The target is the FAD-binding domain of human NADH-cytochrome b5 reductase 1: NEKYLLRLLDKTTVSHNTKRFRFALPTAHHTLGLPVGKHIYLSTRIDGSLVIRPYTPVTSDEDQGYVDLVIKVYLKGVHPKFPEGGKMSQYLDSLKVGDVVEFRGPSGLLTYT

The starting antibody Fv is: VH: EVQLVESGGGLVQPGGSLRLSCAASGFTLSSYWMNWVRQAPGKGLEWVGQILSKKLSYTTHYAESVKGRFTISRDDSKNSLYLQMNSLKTEDTAVYYCARPLDGDLDGLAYWGQGTTVTVSS VL: DIVMTQTPLSLSVTPGQPASISCKSSQSLEDLDGLDDLNWVLQKPGQSPQRLIYEAYYRDSGVPDRFSGSGSGTDFTLKISRVEAEDVGVYYCMQNLIPVTFGQGTKLEIK

Co-folded model of the target and the binder:
Amino acid sequence: NEKYLLRLLDKTTVSHNTKRFRFALPTAHHTLGLPVGKHIYLSTRIDGSLVIRPYTPVTSDEDQGYVDLVIKVYLKGVHPKFPEGGKMSQYLDSLKVGDVVEFRGPSGLLTYT
Amino acid sequence: EVQLVESGGGLVQPGGSLRLSCAASGFTLSSYWMNWVRQAPGKGLEWVGQILSKKLSYTTHYAESVKGRFTISRDDSKNSLYLQMNSLKTEDTAVYYCARPLDGDLDGLAYWGQGTTVTVSS
Amino acid sequence: DIVMTQTPLSLSVTPGQPASISCKSSQSLEDLDGLDDLNWVLQKPGQSPQRLIYEAYYRDSGVPDRFSGSGSGTDFTLKISRVEAEDVGVYYCMQNLIPVTFGQGTKLEIK
């Protein structure tokens, strides 16, 4: 597996509980070459613990220069049955444009065109 | 009240084309991901494809079995969803449903139409 | 594609008795926060499908509390504590990652 350090370009609210997070690929000519049915992993430390979670993209490989994550954000205190909210989704929601996130995937995942 | 009503089904020969419609009422179509699901006679449910909301640039996804032959579109001003089916095959024979998630929720298909029947035979 | 495998494929139950349907996915259905993106859908005879359970555990509005979902990761169960005549139909598990996939269905009948 390879590590990919990708920079957050944009956060956009797409519905009341869902956001799109756009991350820059290494160049404008790269695409995410993820095979159908495969996922990438996001990796970070939260409260001193390593958290690694899979994500399967809902956007197509036709996106050049970036990869979009469309996810539900589970905020603390909002969902009665999930009072602490989601660790990874809240981490992502806390990011500022320009912050770097570690992704993990198979070697050669990114495709240069 | 959320309602989804499919129409446009019928009998068509292999190689033919047919366009299905899904009329939506009780909600603003542009805010939702919309799905087509089909069910062949005596068989289970099979997802056909989806079209995402306006804020996600109407991105579409298709099951491999229909990719290149079927096209999902929407006209949010008419609150309508469409499925264009080209190069139809006998295995496309099914009841076709449109379906919507709950309140912008990404989980599952909460609302379903009554279905419209497509029969592909010579 | 994520393969969803249901067992049993057919189930005949005496009214008032419990029923249990298993669904196994070929890979974990946990989302970024560890919640399971697993739904249960019922299709009654001659009717359109209707969702019963979302996120593995939560009943949709109007669904009787005799229906409950459990499980995590790759193994999920739908239980009906006391089967009633109106519960007959075909039960599907489904997952909402692309491509969306369904189990084969479990036909519930009253004997």

The site spans strand residues such as V14, R53, V70 and K72, the loop from Y74 to G86, and a helix containing K87, M88 and S89. Antibody residues are marked heavy or light and numbered sequentially along each chain; unmarked residues are the target's. All structures and binding effects are computed, not measured, and may be mistaken.

## Step 1: CDR-H2 and CDR-L1

Built from the starting design, heavy L52F/light D33L is predicted to be a far weaker binder. Heavy L52 has no steady contact, but light D33 hydrogen-bonds to S89 and the backbone of K87, M88 and S89. Leucine's side chain cannot do this, a likely cause, though the edits are not separated and the variant's pose is unreliable. The start remains the current lead.

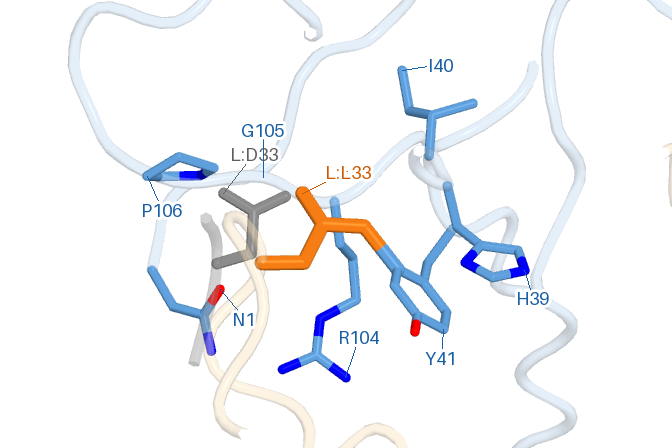
Light D33L near target H39, Y41 and R104, with the old binder laid onto the new pose (old side chain gray, new orange, target blue). Throughout, dashed lines are the polar contacts of just the one model drawn; the text counts only contacts that most of the models share.

## Step 2: CDR-L2

The predicted affinity of light Y58F comes out ahead, making it the current lead. Tyrosine rests against K81 alone, while phenylalanine also meets H79 and P80. Losing the hydroxyl may let the ring settle closer to this loop. Nearby, light L35 gains H79 and K81, and light E55 shifts its hydrogen bond from Y74 to H79.

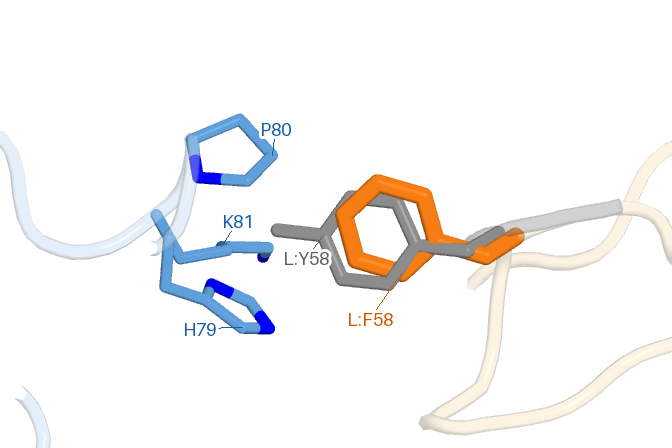
Light Y58F with target H79, P80 and K81.

## Step 3: CDR-H3, CDR-L1 and CDR-L2

With heavy D105Q/light D37E/light Y57D, modelled recognition is better, and all three edits are kept. Heavy 105 goes from grazing T18 to lying against V14, S15 and T18. Light 37, previously without a steady partner, forms a salt bridge to K72, plausibly through glutamate's extra reach. Light 57 trades packing against K81 for a salt bridge to it. No single edit can be credited.

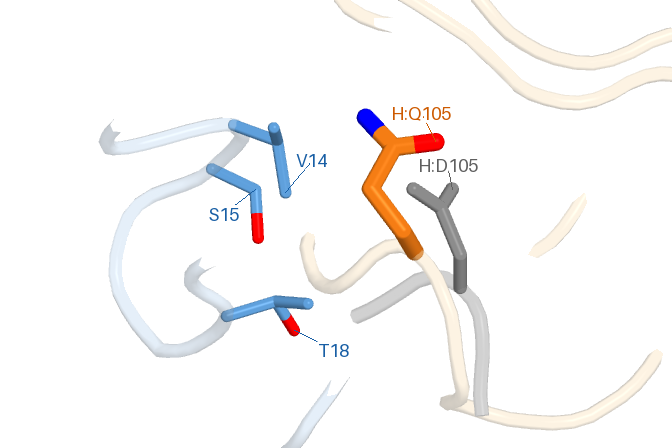
Heavy D105Q with target V14, S15 and T18.

## Step 4: Light-chain acids

Light E30D/E55S/D57W, built from the current lead, is expected to bind far more weakly and is dropped. The original acids pair with R53, K72 and K81 respectively. The variant cannot be placed reliably, but shortening one acid and removing two probably spoils the match to this basic surface.

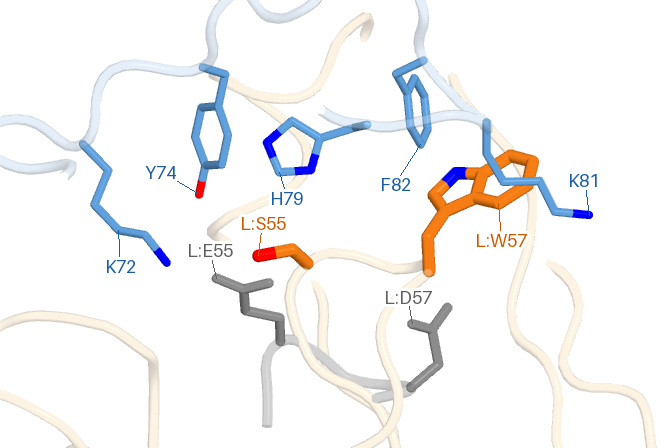
Light E55S/D57W with target K72, Y74, H79, K81 and F82.

## Step 5: CDR-H3

In predicted affinity, heavy D103Q/Q105W/L106E falls far behind the current lead. Heavy Q103 only brushes H16, which the aspartate packed against, and heavy W105 shifts to H16, N17 and K72. Heavy E106 loses leucine's packing against I71 and K72, perhaps because a charge suits that spot poorly. The salt bridges from heavy D107 to K72 and light E30 to R53 also disappear.

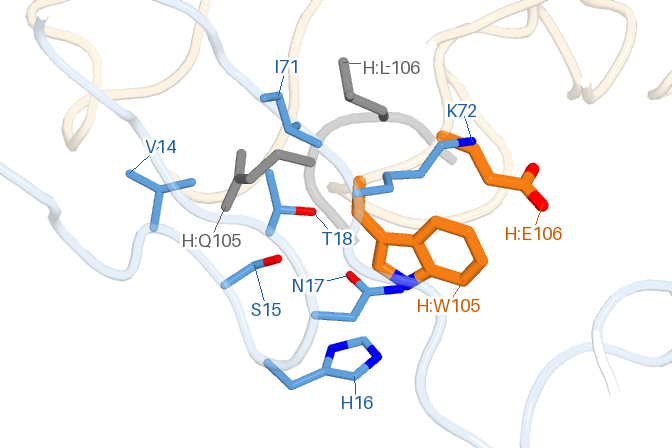
Heavy Q105W/L106E with target V14, H16, N17, I71 and K72.

## Step 6: CDR-L1

With light E30Q, predicted recognition is about the same, and the current lead stays. The salt bridge to R53 fades to a marginal contact, and heavy Q105 loses S15. That bridge apparently contributes little.

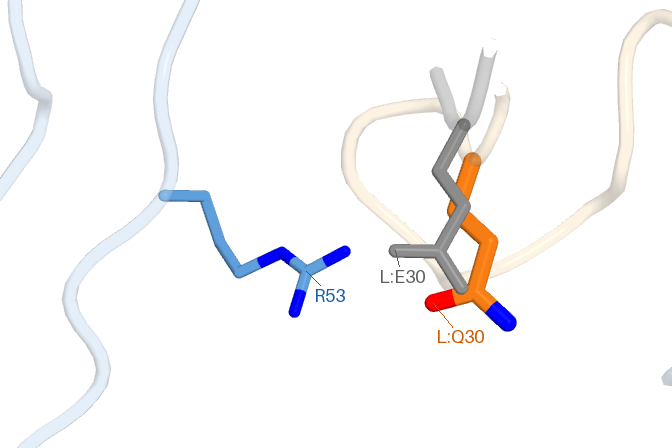
Light E30Q with target R53.

## Step 7: CDR-H2 and CDR-L1

Heavy K55T/light L32F is modelled as a weaker binder than the current lead. Heavy T55 loses lysine's contact with V14 and its hydrogen bond to the T13 backbone, while heavy L56 and heavy Q105 also lose packing. Light F32 keeps R53, I71 and M88 and adds L42, Y55, L69 and L92, but loses a backbone hydrogen bond to R53. Either edit could be responsible.

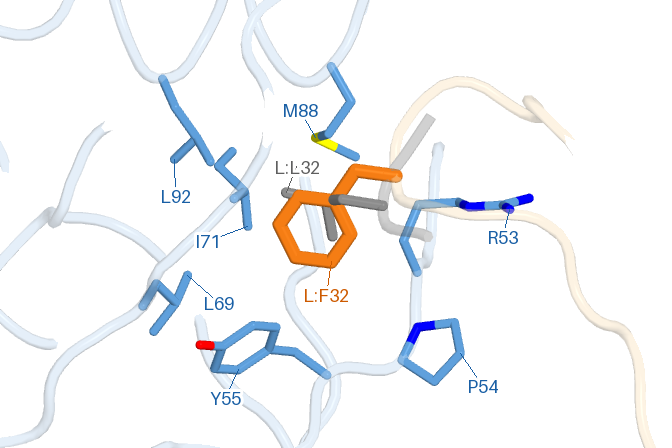
Light L32F with target R53, Y55, I71, M88 and L92.

## Step 8: CDR-L2

The computed affinity of light E55Y comes out far behind the current lead. Glutamate's salt bridge to K72 and hydrogen bond to H79 give way to tyrosine's hydrogen bonds with K72 and Y74. Heavy L106 loses its backbone bond to K72, although CDR-H3 gains bonds to S15, H16 and N17. This single edit suggests that a bulky neutral ring substitutes poorly for the acid.

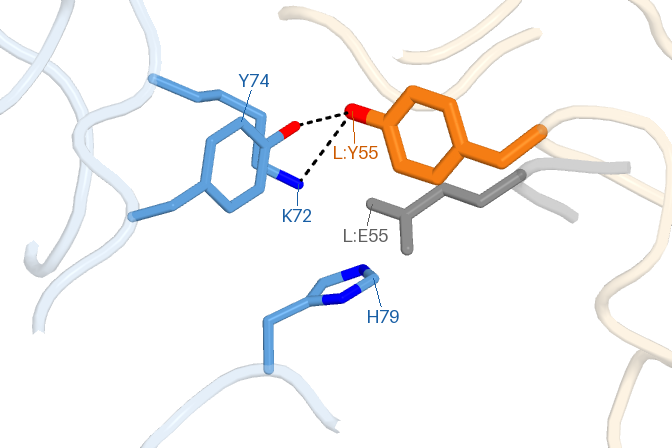
Light E55Y with target K72, Y74 and H79.

## Step 9: CDR-H3 and CDR-L3

With heavy G104D/light I98L, predicted recognition is poorer, and neither edit is kept. Heavy 104 skims H16 and N17 before and after, and light 98 stays against V58, so direct contacts explain little. Heavy K55 loses its T13 bond and heavy Q105 loses S15 and T18, which may reflect a shifted fit.

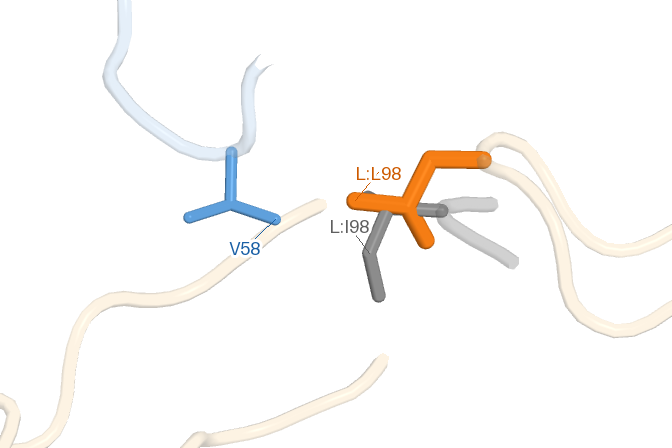
Light I98L with target V58.

## Step 10: CDR-H3 and CDR-L1

Heavy Q105E/light E37Q is predicted to bind about as strongly as the current lead, which stays. Heavy E105 keeps V14, gives up T18 and hydrogen-bonds to S15. Light Q37 replaces the K72 salt bridge with a hydrogen bond. Reach may matter more than charge at both positions, unless the two effects cancel.

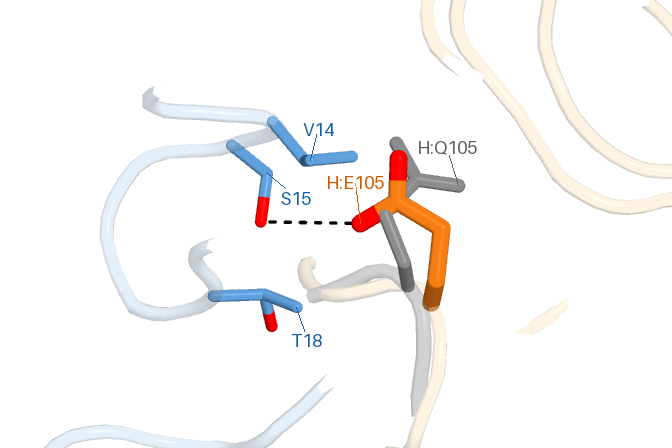
Heavy Q105E with target V14, S15 and T18.

## Step 11: CDR-H3 and CDR-L1

Set against the current lead, heavy G104N/light L35V comes out behind in modelled affinity. Heavy N104 packs against N17, which glycine only grazed, while the shorter light V35 keeps Y74 and F82 but loses H79 and K81. Heavy K55 and heavy Q105 lose the same contacts as in step 9, suggesting that replacing the glycine disturbs the heavy chain's fit.

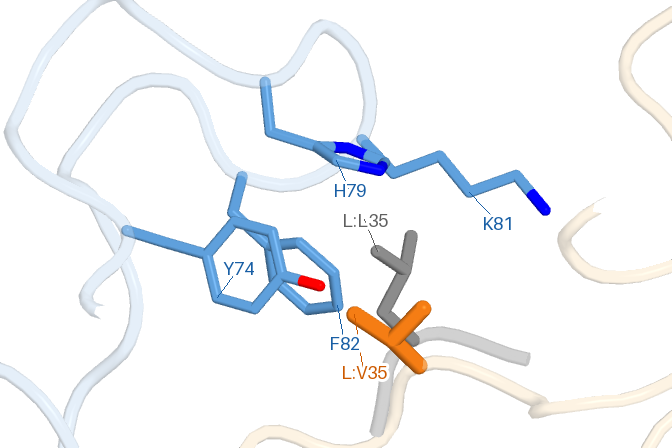
Light L35V with target Y74, H79, K81 and F82.

## Step 12: CDR-L1 and CDR-L2

With light D33H/L35Y/D57Y, computed recognition is far poorer, and the current lead stays. The edits replace the aspartate bonded to the helix backbone, the leucine against Y74 and F82, and the acid paired with K81. No dependable pose emerges, so crowding by the rings is only a possibility. As in step 1, losing light D33 is a suspect.

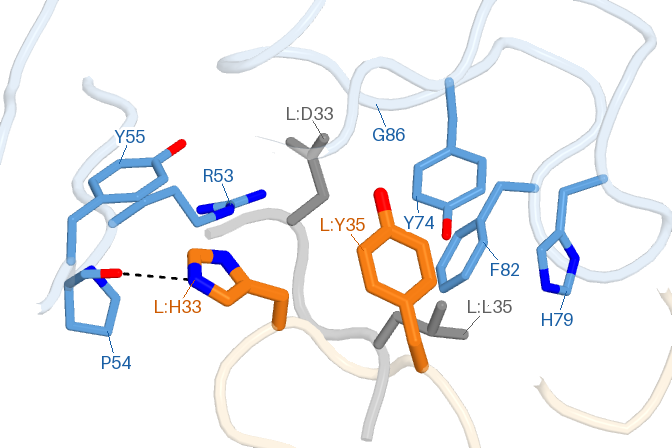
Light D33H/L35Y with target R53, Y74, H79, F82 and G86.

## Step 13: CDR-H1 and CDR-L3

Heavy L29F/light P99L is predicted to be the stronger binder and becomes the current lead. Heavy 29 has no steady contact in either form. Light L99 reaches V58, a hydrophobic contact that proline lacked. Heavy W33 gains V14 and heavy L106 gains T18 and V70, while heavy K55, heavy L56 and heavy Q105 shed some packing. The leucine is the more visible explanation, but an indirect effect of heavy F29 remains possible.

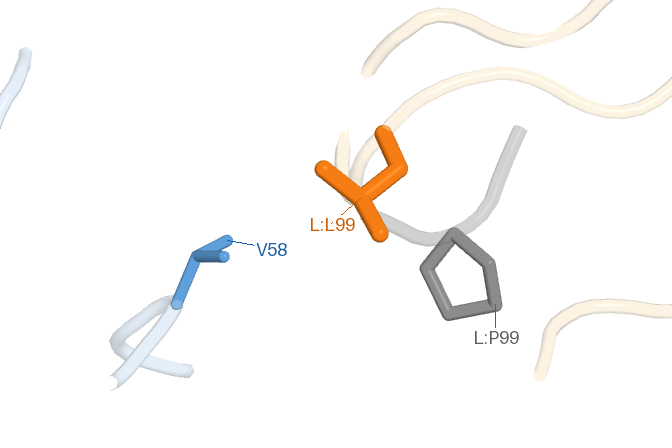
Light P99L with target V58.

## Step 14: CDR-H3 and CDR-L1

The expected affinity of heavy L106G/light E30D/light D31F falls far behind the current lead. Glycine removes the side chain lying against T18, V70, I71 and K72, and phenylalanine cannot reproduce light D31's hydrogen bond to Y74. Light E30 hardly reaches R53 by now, so it seems the least likely cause. The variant's pose is too uncertain to check this.

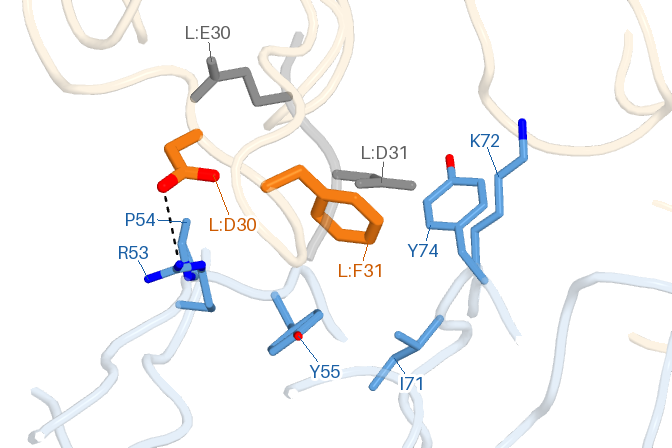
Light E30D/D31F with target R53, Y55, I71, K72 and Y74.

## The resulting design

The best design overall comes from step 13. It carries heavy L29F/D105Q and light D37E/Y57D/Y58F/P99L, and is predicted to bind far better than the start, with a confidently modelled interface.

Its sequence is: VH: EVQLVESGGGLVQPGGSLRLSCAASGFTFSSYWMNWVRQAPGKGLEWVGQILSKKLSYTTHYAESVKGRFTISRDDSKNSLYLQMNSLKTEDTAVYYCARPLDGQLDGLAYWGQGTTVTVSS VL: DIVMTQTPLSLSVTPGQPASISCKSSQSLEDLDGLDELNWVLQKPGQSPQRLIYEADFRDSGVPDRFSGSGSGTDFTLKISRVEAEDVGVYYCMQNLILVTFGQGTKLEIK

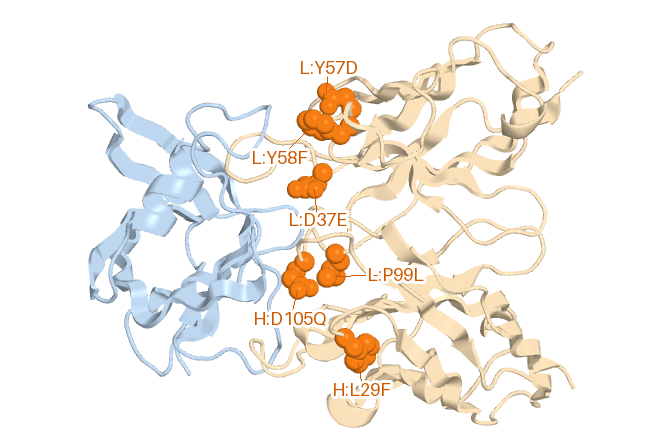
The final complex, with the target pale blue, the binder pale orange and side chains that differ from the start as orange spheres.

## What the target wants

On the light chain, the predictions favor aspartate at light 33 against the K87 to S89 backbone, and acids facing the lysines: light E55 and heavy D107 at K72, and light D57 at K81. Light 37 and heavy 105 appear to suit either glutamate or glutamine, and the charge at light 30 looks dispensable.

They also favor hydrophobic packing around these polar contacts: light L32 at I71 and M88, light L35 and light F58 along the H79 to F82 loop, light L99 at V58, and heavy W33 and heavy L106 around V70.

The clearest edit to avoid is light E55Y. Combined edits also argue, less directly, against replacing light D31, light D33 or heavy G104, shortening heavy K55 or light L35, and putting a charge or glycine at heavy 106.